Side-chain changes in a minibinder against a universal stress protein

Target sequence: MFNQILVAIDGSKISERAFHLALEEARIWKAKIHVLYVVETGLFSSLPMDNTWEIMYSMLEKEGKEALDSAIREAQEKSVDIETHIKSGHAGNEILKVSKELGVDLVVVGSHGRSEVDRLLLGSVSSFVVTNSTVTVMVVRP

Starting binder sequence: MSEEEKKEMARQVLKVLLALIPDPEIKNSLKKVIENLSVDSLKKFIERYKDDPKMNHTIYLLLKQALKEMQ

Here is the predicted structure of the unmutated complex.
């Protein structure tokens, strides 16, 4: 039985599937769902912080807020208690940090394999979370 | 913002993304889009590479937002 579920989303198809499975688990167990979007800054962290950098950060933040608003609407349609979170940084680290802070009993992530490799492999974020989580992790495949 | 100002903002974002793309085929394709930037050319580029495993997801999200800002 789960009481608090954390699911991480990043706007990808696999993360949307992860959200839908997490939402169904929350509905079945009458659990609260926490939906986390992490704005990953590593791609451009070494670039000069200038006006274009700030525009790109704002664009990613806007994508995150739109995804979280959609998640809120879907959870409300199913009468599931939802809370949303937006963080920036390393996705794996933020997922683990938030899971500990909230005291969740299930973490849900997409498998997200490497682009040019066998889809049975875990992506860097899911691998990191599975390796380092102290609570149950559900890895959602495509 | 005027239509031309929106387009120039998008062009600036795309130029940064160009520098961040390691794959030479995707990089060259985006360079051509930047040289003749339009809603249609950017839309076609995004559609061509949206499921390509060499397309970084963060870059893809930025491309989508850049397109939205032009519309």
């Amino acid at each position: 039985m789960f009481n608090q579920i954390l699911v991480a989303i990043d706007g990808s198809k696999i993360s949307e599937r992860a959200f839908h499975l997490a939402l169904e688990e929350a509905r079945i167990w009458k659990a609260k769902i926490h939906v986390l979007y992490v704005v990953e800054t590593g791609l451009f962290s070494s670039l000069p912080m200038d006006n274009t950098w700030e525009i790109m950060y704002s664009m990613l933040e806007k994508e995150g807020k739109e995804a979280l608003d959609s998640a809120i609407r879907e959870a409300q349609e199913k009468s599931v208690d939802i809370e949303t979170h937006i963080k920036s940084g390393h996705a794996g680290n933020e997922i683990l940090k938030v899971s500990k802070e909230l005291g969740v009993d299930l973490v849900v992530v997409g498998s997200h394999g490497r682009s040019e490799v066998d889809r049975l492999l875990l992506g860097s974020v899911s691998s990191f979370v599975v390796t380092n989580s102290t609570v149950t992790v559900m890895v959602v495949r495509p | 913002m005027s239509e031309e100002e929106k387009k120039e903002m998008a062009r600036q974002v795309l130029k940064v993304l160009l520098a961040l793309i390691p794959d030479p085929e995707i990089k060259n394709s985006l360079k051509k889009v930047i040289e003749n930037l339009s809603v249609d050319s950017l839309k076609k580029f995004i559609e061509r590479y949206k499921d390509d495993p060499k397309m970084n997801h963060t870059i893809y999200l930025l491309l989508k937002q850049a397109l939205k800002e032009m519309q």

The site on the universal stress protein combined a hydrophobic patch (Leu43, Ile55, Met56, Met59, Leu60) with charged neighbors (Lys13, Lys62, Glu63, Glu66, Arg114). The 71-residue binder met it mainly through its first and fourth helices. All structures and binding outcomes here were computed predictions, not experimental measurements. Each mutant was compared with the parent sequence, the best design up to that point.

1. The first mutant combined Met1Pro, Ile59Phe and Lys64Arg. Met1 was free of the target, Ile59 rested on target Leu43, and Lys64 grazed target Glu63. The calculation strongly disfavored it and gave no reliable pose. The phenyl ring may have crowded Leu43, although no change was isolated.

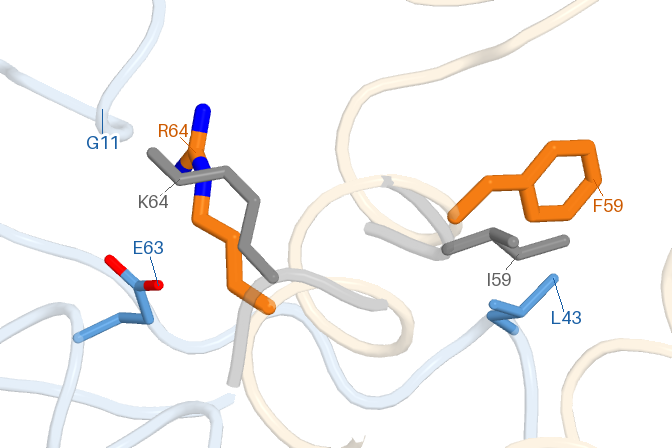
Lys64Arg and Ile59Phe overlaid on the parent pose near target Leu43 and Glu63, with old side chains gray, new ones orange and target residues blue. The close-ups each come from a single predicted structure, whose polar contacts are dashed; the description keeps to bonds found in a majority of the models.

2. Asn56His and His57Asn came next. Asn56 had brushed target Leu43, while His57 lay against target Asp10 and Ser12, hydrogen-bonding to the Asp10 backbone. This mutant was favored and became the parent sequence. His56 settled against Leu43, and Asn57 kept the backbone bond while adding one to target Arg114. Either gain could have helped.

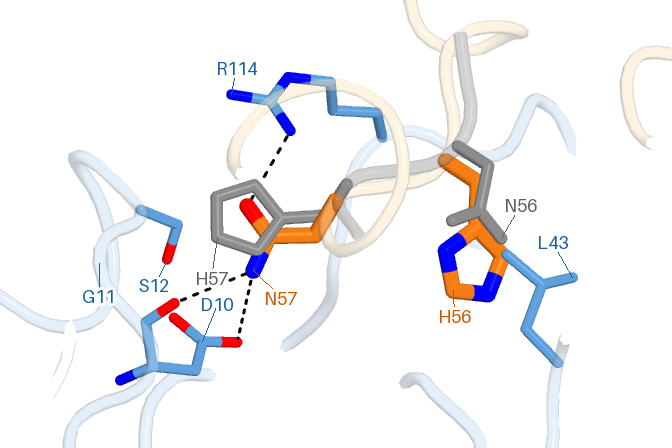
Asn56His and His57Asn beside target Asp10, Leu43 and Arg114.

3. Leu20Ile, Asp51Glu, Ile59Arg and Leu61Lys were made together. On the target, Leu20 had touched Leu43 and Leu47, Asp51 had paired with Lys13, Ile59 had met Leu43, and Leu61 had contacted Leu60 and Glu63. The mutant was heavily disfavored, with no credible complex. Placing charges against leucines probably carried a desolvation cost.

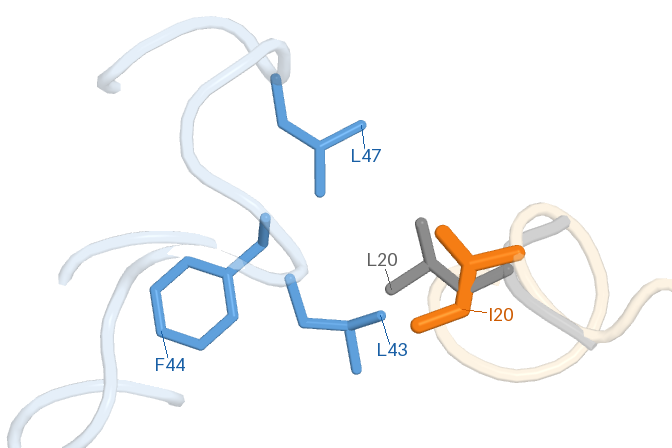
Leu20Ile overlaid on the parent pose near target Leu43, Phe44 and Leu47.

4. Asn57His accompanied Gln65Arg. Asn57 had hydrogen-bonded to target Asp10 and Arg114; Gln65 had touched target Met59 and hydrogen-bonded to Glu63 and Glu66. The calculation was essentially indifferent, so the parent stayed. Arg65 formed salt bridges with both glutamates, while His57 lost the Arg114 hydrogen bond, and the effects may have canceled.

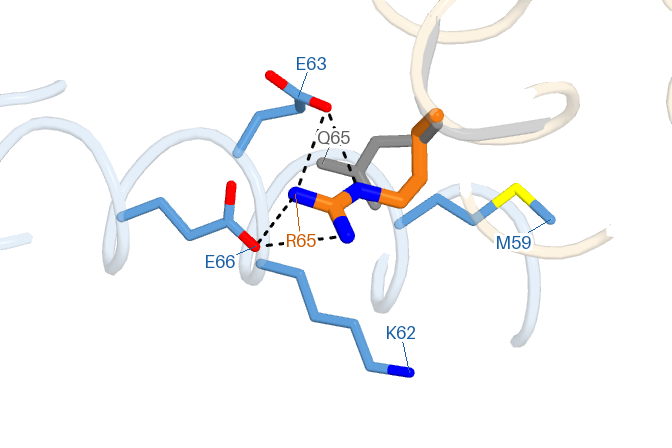
Gln65Arg among target Met59, Lys62, Glu63 and Glu66.

5. This mutant carried Met9Thr, Arg48Lys, Lys64Arg and Glu69Asp. Met9 had contacted target Ile55, Arg48 had no lasting partner, Lys64 had skimmed target Glu63, and Glu69 had paired with target Lys62. Favored by the calculation, it became the parent sequence. Thr9 and Asp69 kept their partners, Arg64 formed a salt bridge with Glu63, and binder Gln65 gained a backbone hydrogen bond to that glutamate. Better pairing around Glu63 was a plausible cause.

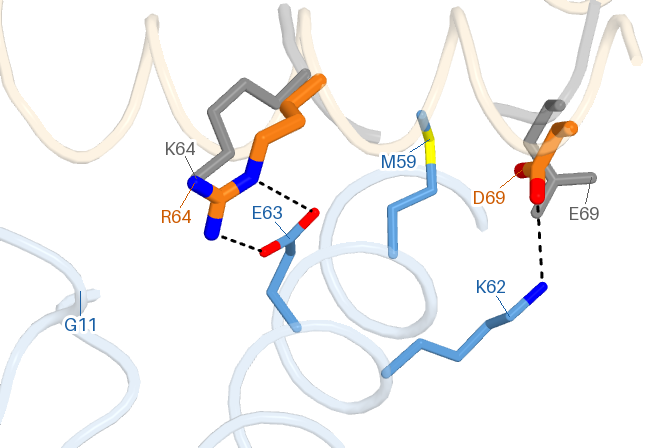
Glu69Asp and Lys64Arg near target Lys62 and Glu63.

6. Met1Pro, Ser41Thr and Lys50Glu followed. Of the old residues, only Lys50 had engaged the target, through a backbone hydrogen bond with Arg114. The calculation favored the mutant, and all three changes were carried forward. The contacts at these positions were unaltered and did not explain the gain, though glutamate may have suited the positive surroundings better.

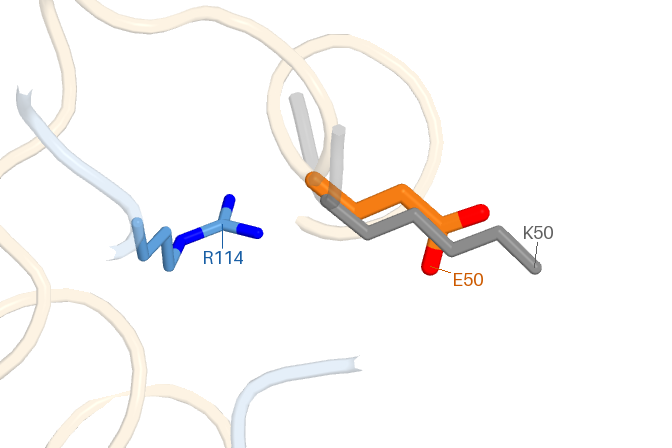
Lys50Glu beside target Arg114.

7. Asp51Ala, Arg64Trp and Asp69Glu replaced residues that formed salt bridges with target Lys13, Glu63 and Lys62, respectively. The result was strongly disfavored. Ala51 and Trp64 lost touch with the target, and Glu69 only grazed target Met59. Binder Glu50 picked up Lys13, but apparently could not make up for the lost pairs.

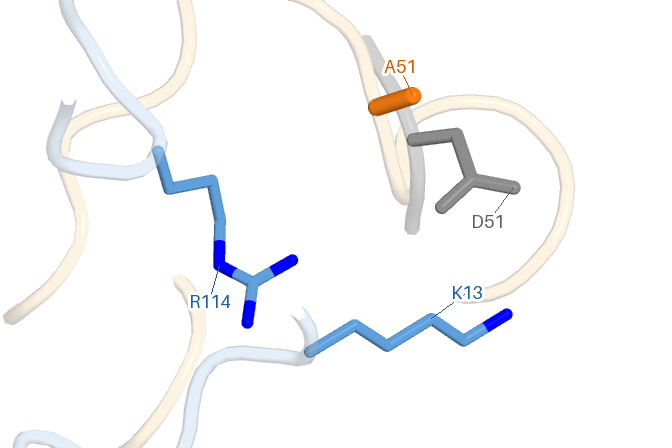
Asp51Ala near target Lys13 and Arg114.

8. Ile59Val and Asp69Trp altered the residues facing target Leu43 and Lys62, respectively. The calculation disfavored the pair. The shorter Val59 scarcely reached Leu43, Trp69 traded its salt bridge for contact with target Met59, and binder Lys68 lost its bridge to target Glu63. The added aromatic surface seemed a poor exchange for these losses.

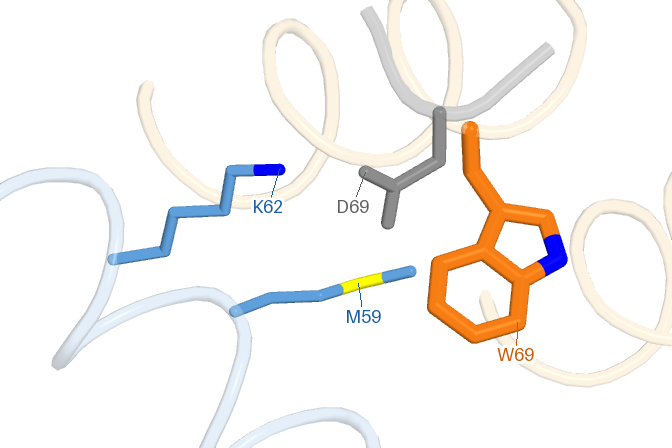
Asp69Trp beside target Met59 and Lys62.

9. Val13Arg, Leu17Ala, Asp51Phe and Met55Leu were combined. Val13 had nestled against target Met56 and Met59, and Asp51 had paired with target Lys13. Leu17 had lightly met target Met56, and Met55 target Arg114 and Ser115. This mutant was sharply disfavored and its placement uncertain. An arginine among methionines and a missing carboxylate were both likely liabilities.

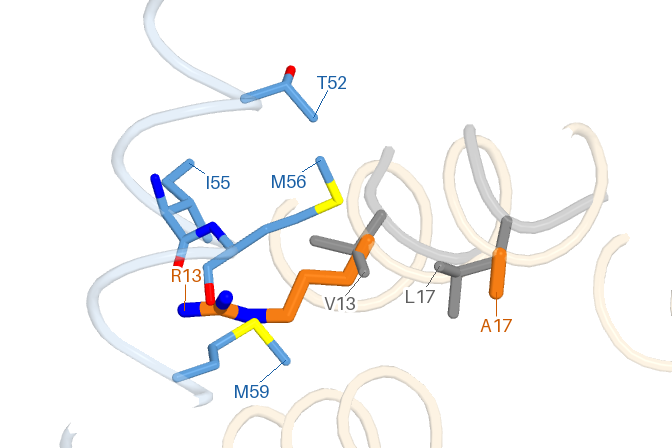
Val13Arg and Leu17Ala overlaid on the parent pose near target Met56 and Met59.

10. Lys7Ile changed a residue outside the interface, and Leu20Met one that leaned on target Leu43. The mutant was disfavored, even though Met20 reached target Leu43, Phe44 and Leu47. The contacts did not account for the decline; Ile7, still without a partner, may have been poorly suited to solvent.

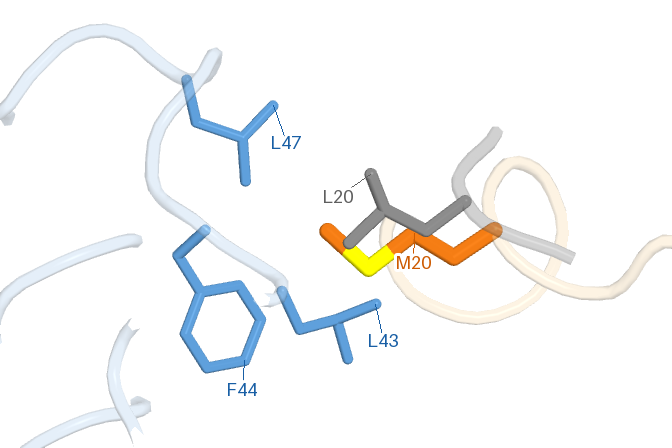
Leu20Met with target Leu43, Phe44 and Leu47.

11. Leu20Met, again at the contact with target Leu43, was paired with Leu14Phe, at a position with no target partner. The calculation showed no clear preference, and the parent remained. Met20 added target Leu47 and binder Gln12 hydrogen-bonded to target Thr52, but binder Val13 lost target Met59. In neither mutant did methionine's longer reach bring a net gain.

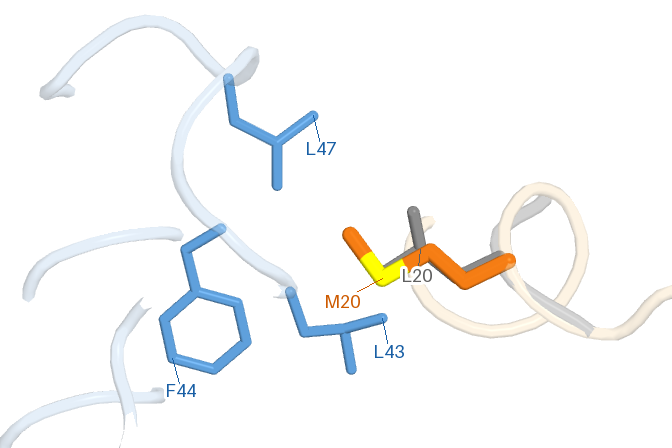
Leu20Met near target Leu43, Phe44 and Leu47.

12. Leu17Ile, Tyr60Asp and Leu62Met were introduced. On the target, Leu17 had brushed Met56, Tyr60 had lain against Arg114, and Leu62 had sat among Met56, Met59 and Leu60. The mutant was strongly disfavored, and no dependable pose emerged. Losing the aromatic face or reshaping the central leucine could have been responsible.

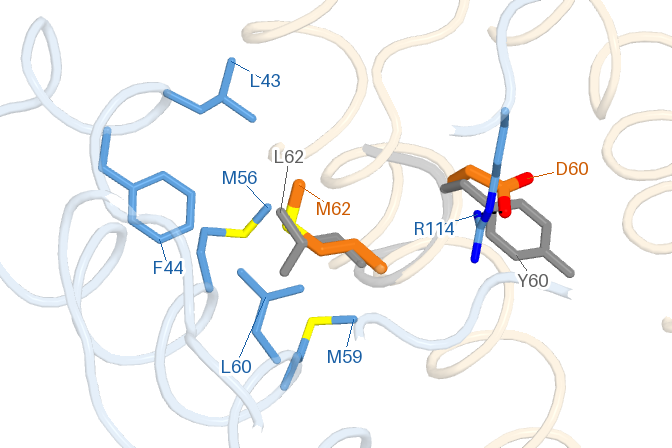
Leu62Met and Tyr60Asp with target Met56, Met59, Leu60 and Arg114.

13. Ile59Phe and Tyr60Trp enlarged the side chains touching target Leu43 and Arg114, respectively. The calculation heavily disfavored them and could not place the binder with confidence. Both mutants containing Phe59 fared this way, suggesting limited room beside Leu43, though Trp60 may have contributed.

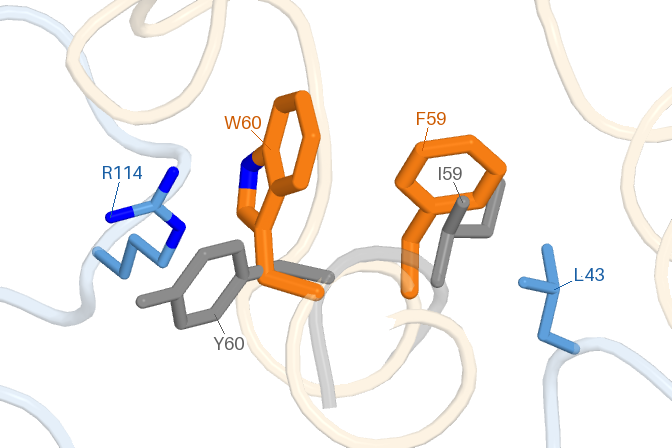
Ile59Phe and Tyr60Trp overlaid on the parent pose near target Leu43 and Arg114.

14. Val13Met, Asp52Asn, Pro53Ser and Ile59Pro came together. Val13 had contacted target Met56 and Met59, and Ile59 target Leu43, while Asp52 and Pro53 had skimmed the target's Arg114 loop. Strongly disfavored, the mutant lacked a trustworthy pose. Proline, having no backbone amide hydrogen, may have distorted the fourth helix as well as the Leu43 contact.

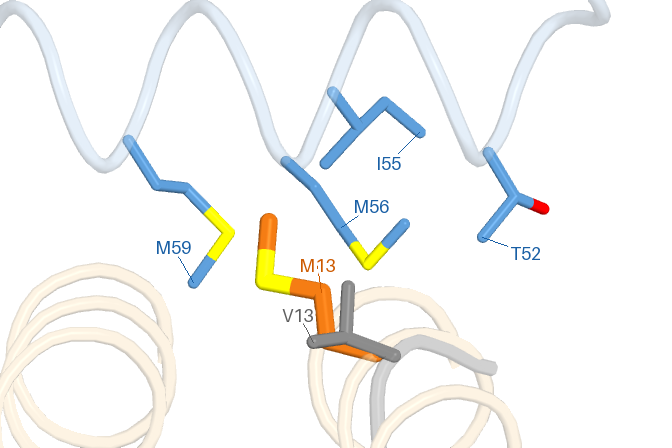
Val13Met overlaid on the parent pose near target Ile55, Met56 and Met59.

15. Pro53Asn, Ile59Val, Leu61Met and Ala66Glu were tested jointly. On the target, Pro53 had grazed the Arg114 loop, Ile59 had met Leu43, Leu61 had touched Leu60 and Glu63, and Ala66 had just reached Met59. The calculation sharply disfavored the set, leaving the binding mode unresolved. Loosened packing and a new charge beside Met59 were possible causes.

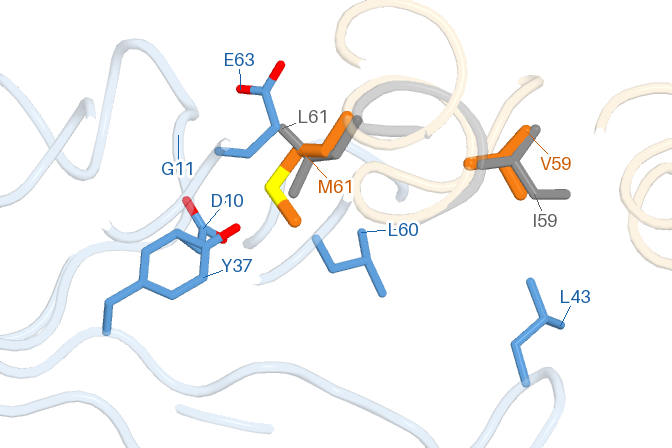
Leu61Met and Ile59Val overlaid on the parent pose near target Leu43, Leu60 and Glu63.

16. Thr9Tyr, Tyr49Trp and Pro53His each introduced an aromatic side chain. Thr9 had touched target Ile55, Tyr49 had shared a backbone hydrogen bond with target Arg114, and Pro53 had skirted target Arg114 to Glu116. This mutant was strongly disfavored, without a convincing pose. Crowding was possible, and every mutant lacking Pro53 fared poorly, hinting that its rigidity mattered.

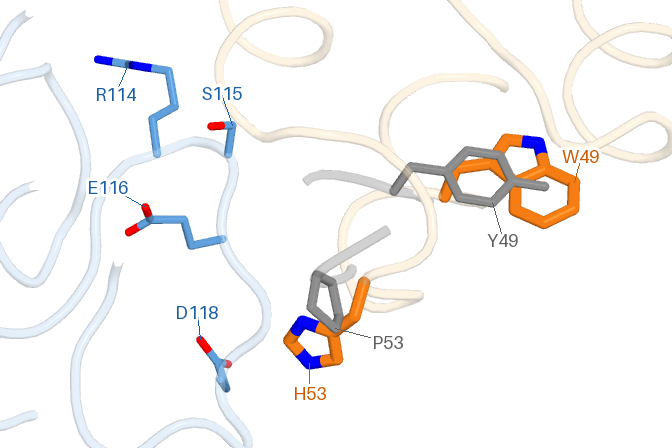
Pro53His and Tyr49Trp beside target Arg114, Ser115 and Glu116.

The best design was mutant 6, which accumulated the changes of mutants 2, 5 and 6. It was strongly favored over the start, and its interface was predicted with confidence.

Final binder sequence: PSEEEKKETARQVLKVLLALIPDPEIKNSLKKVIENLSVDTLKKFIEKYEDDPKMHNTIYLLLRQALKDMQ

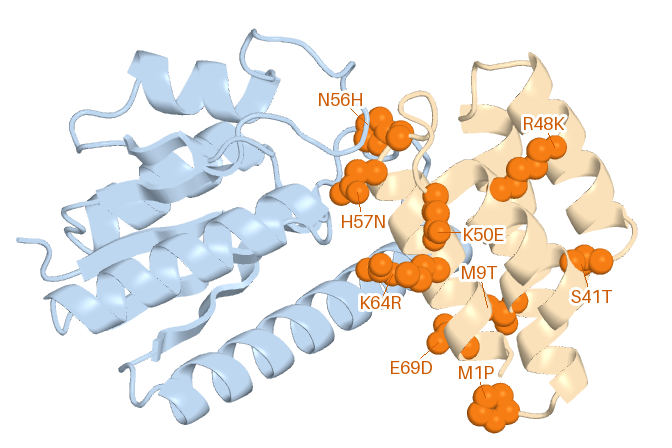
The final complex, with the target pale blue, the binder pale orange and side chains that differ from the start as orange spheres.

The predictions favored a compact, mostly aliphatic core. Binder Val13, Val16, Leu61 and Leu62 covered target Met56, Met59 and Leu60, while binder Leu20, His56, Thr58 and Ile59 surrounded target Leu43. At the rim they favored complementary charges: binder Asp51 for target Lys13, Asp69 for target Lys62, and Arg64 and Lys68 for the target's Glu63 and Glu66 patch. Binder Asn57 supplied a hydrogen bond to the target Asp10 backbone, and Tyr60 an aromatic face for target Arg114.

The calculation disfavored every mutant that replaced binder Val13, Asp51, Pro53, Ile59 or Tyr60, although these changes always came with others. On that evidence, the things to avoid were charges or bulky rings in the core, a shorter side chain at position 59, and exchanging rim salt bridges for hydrophobic surface.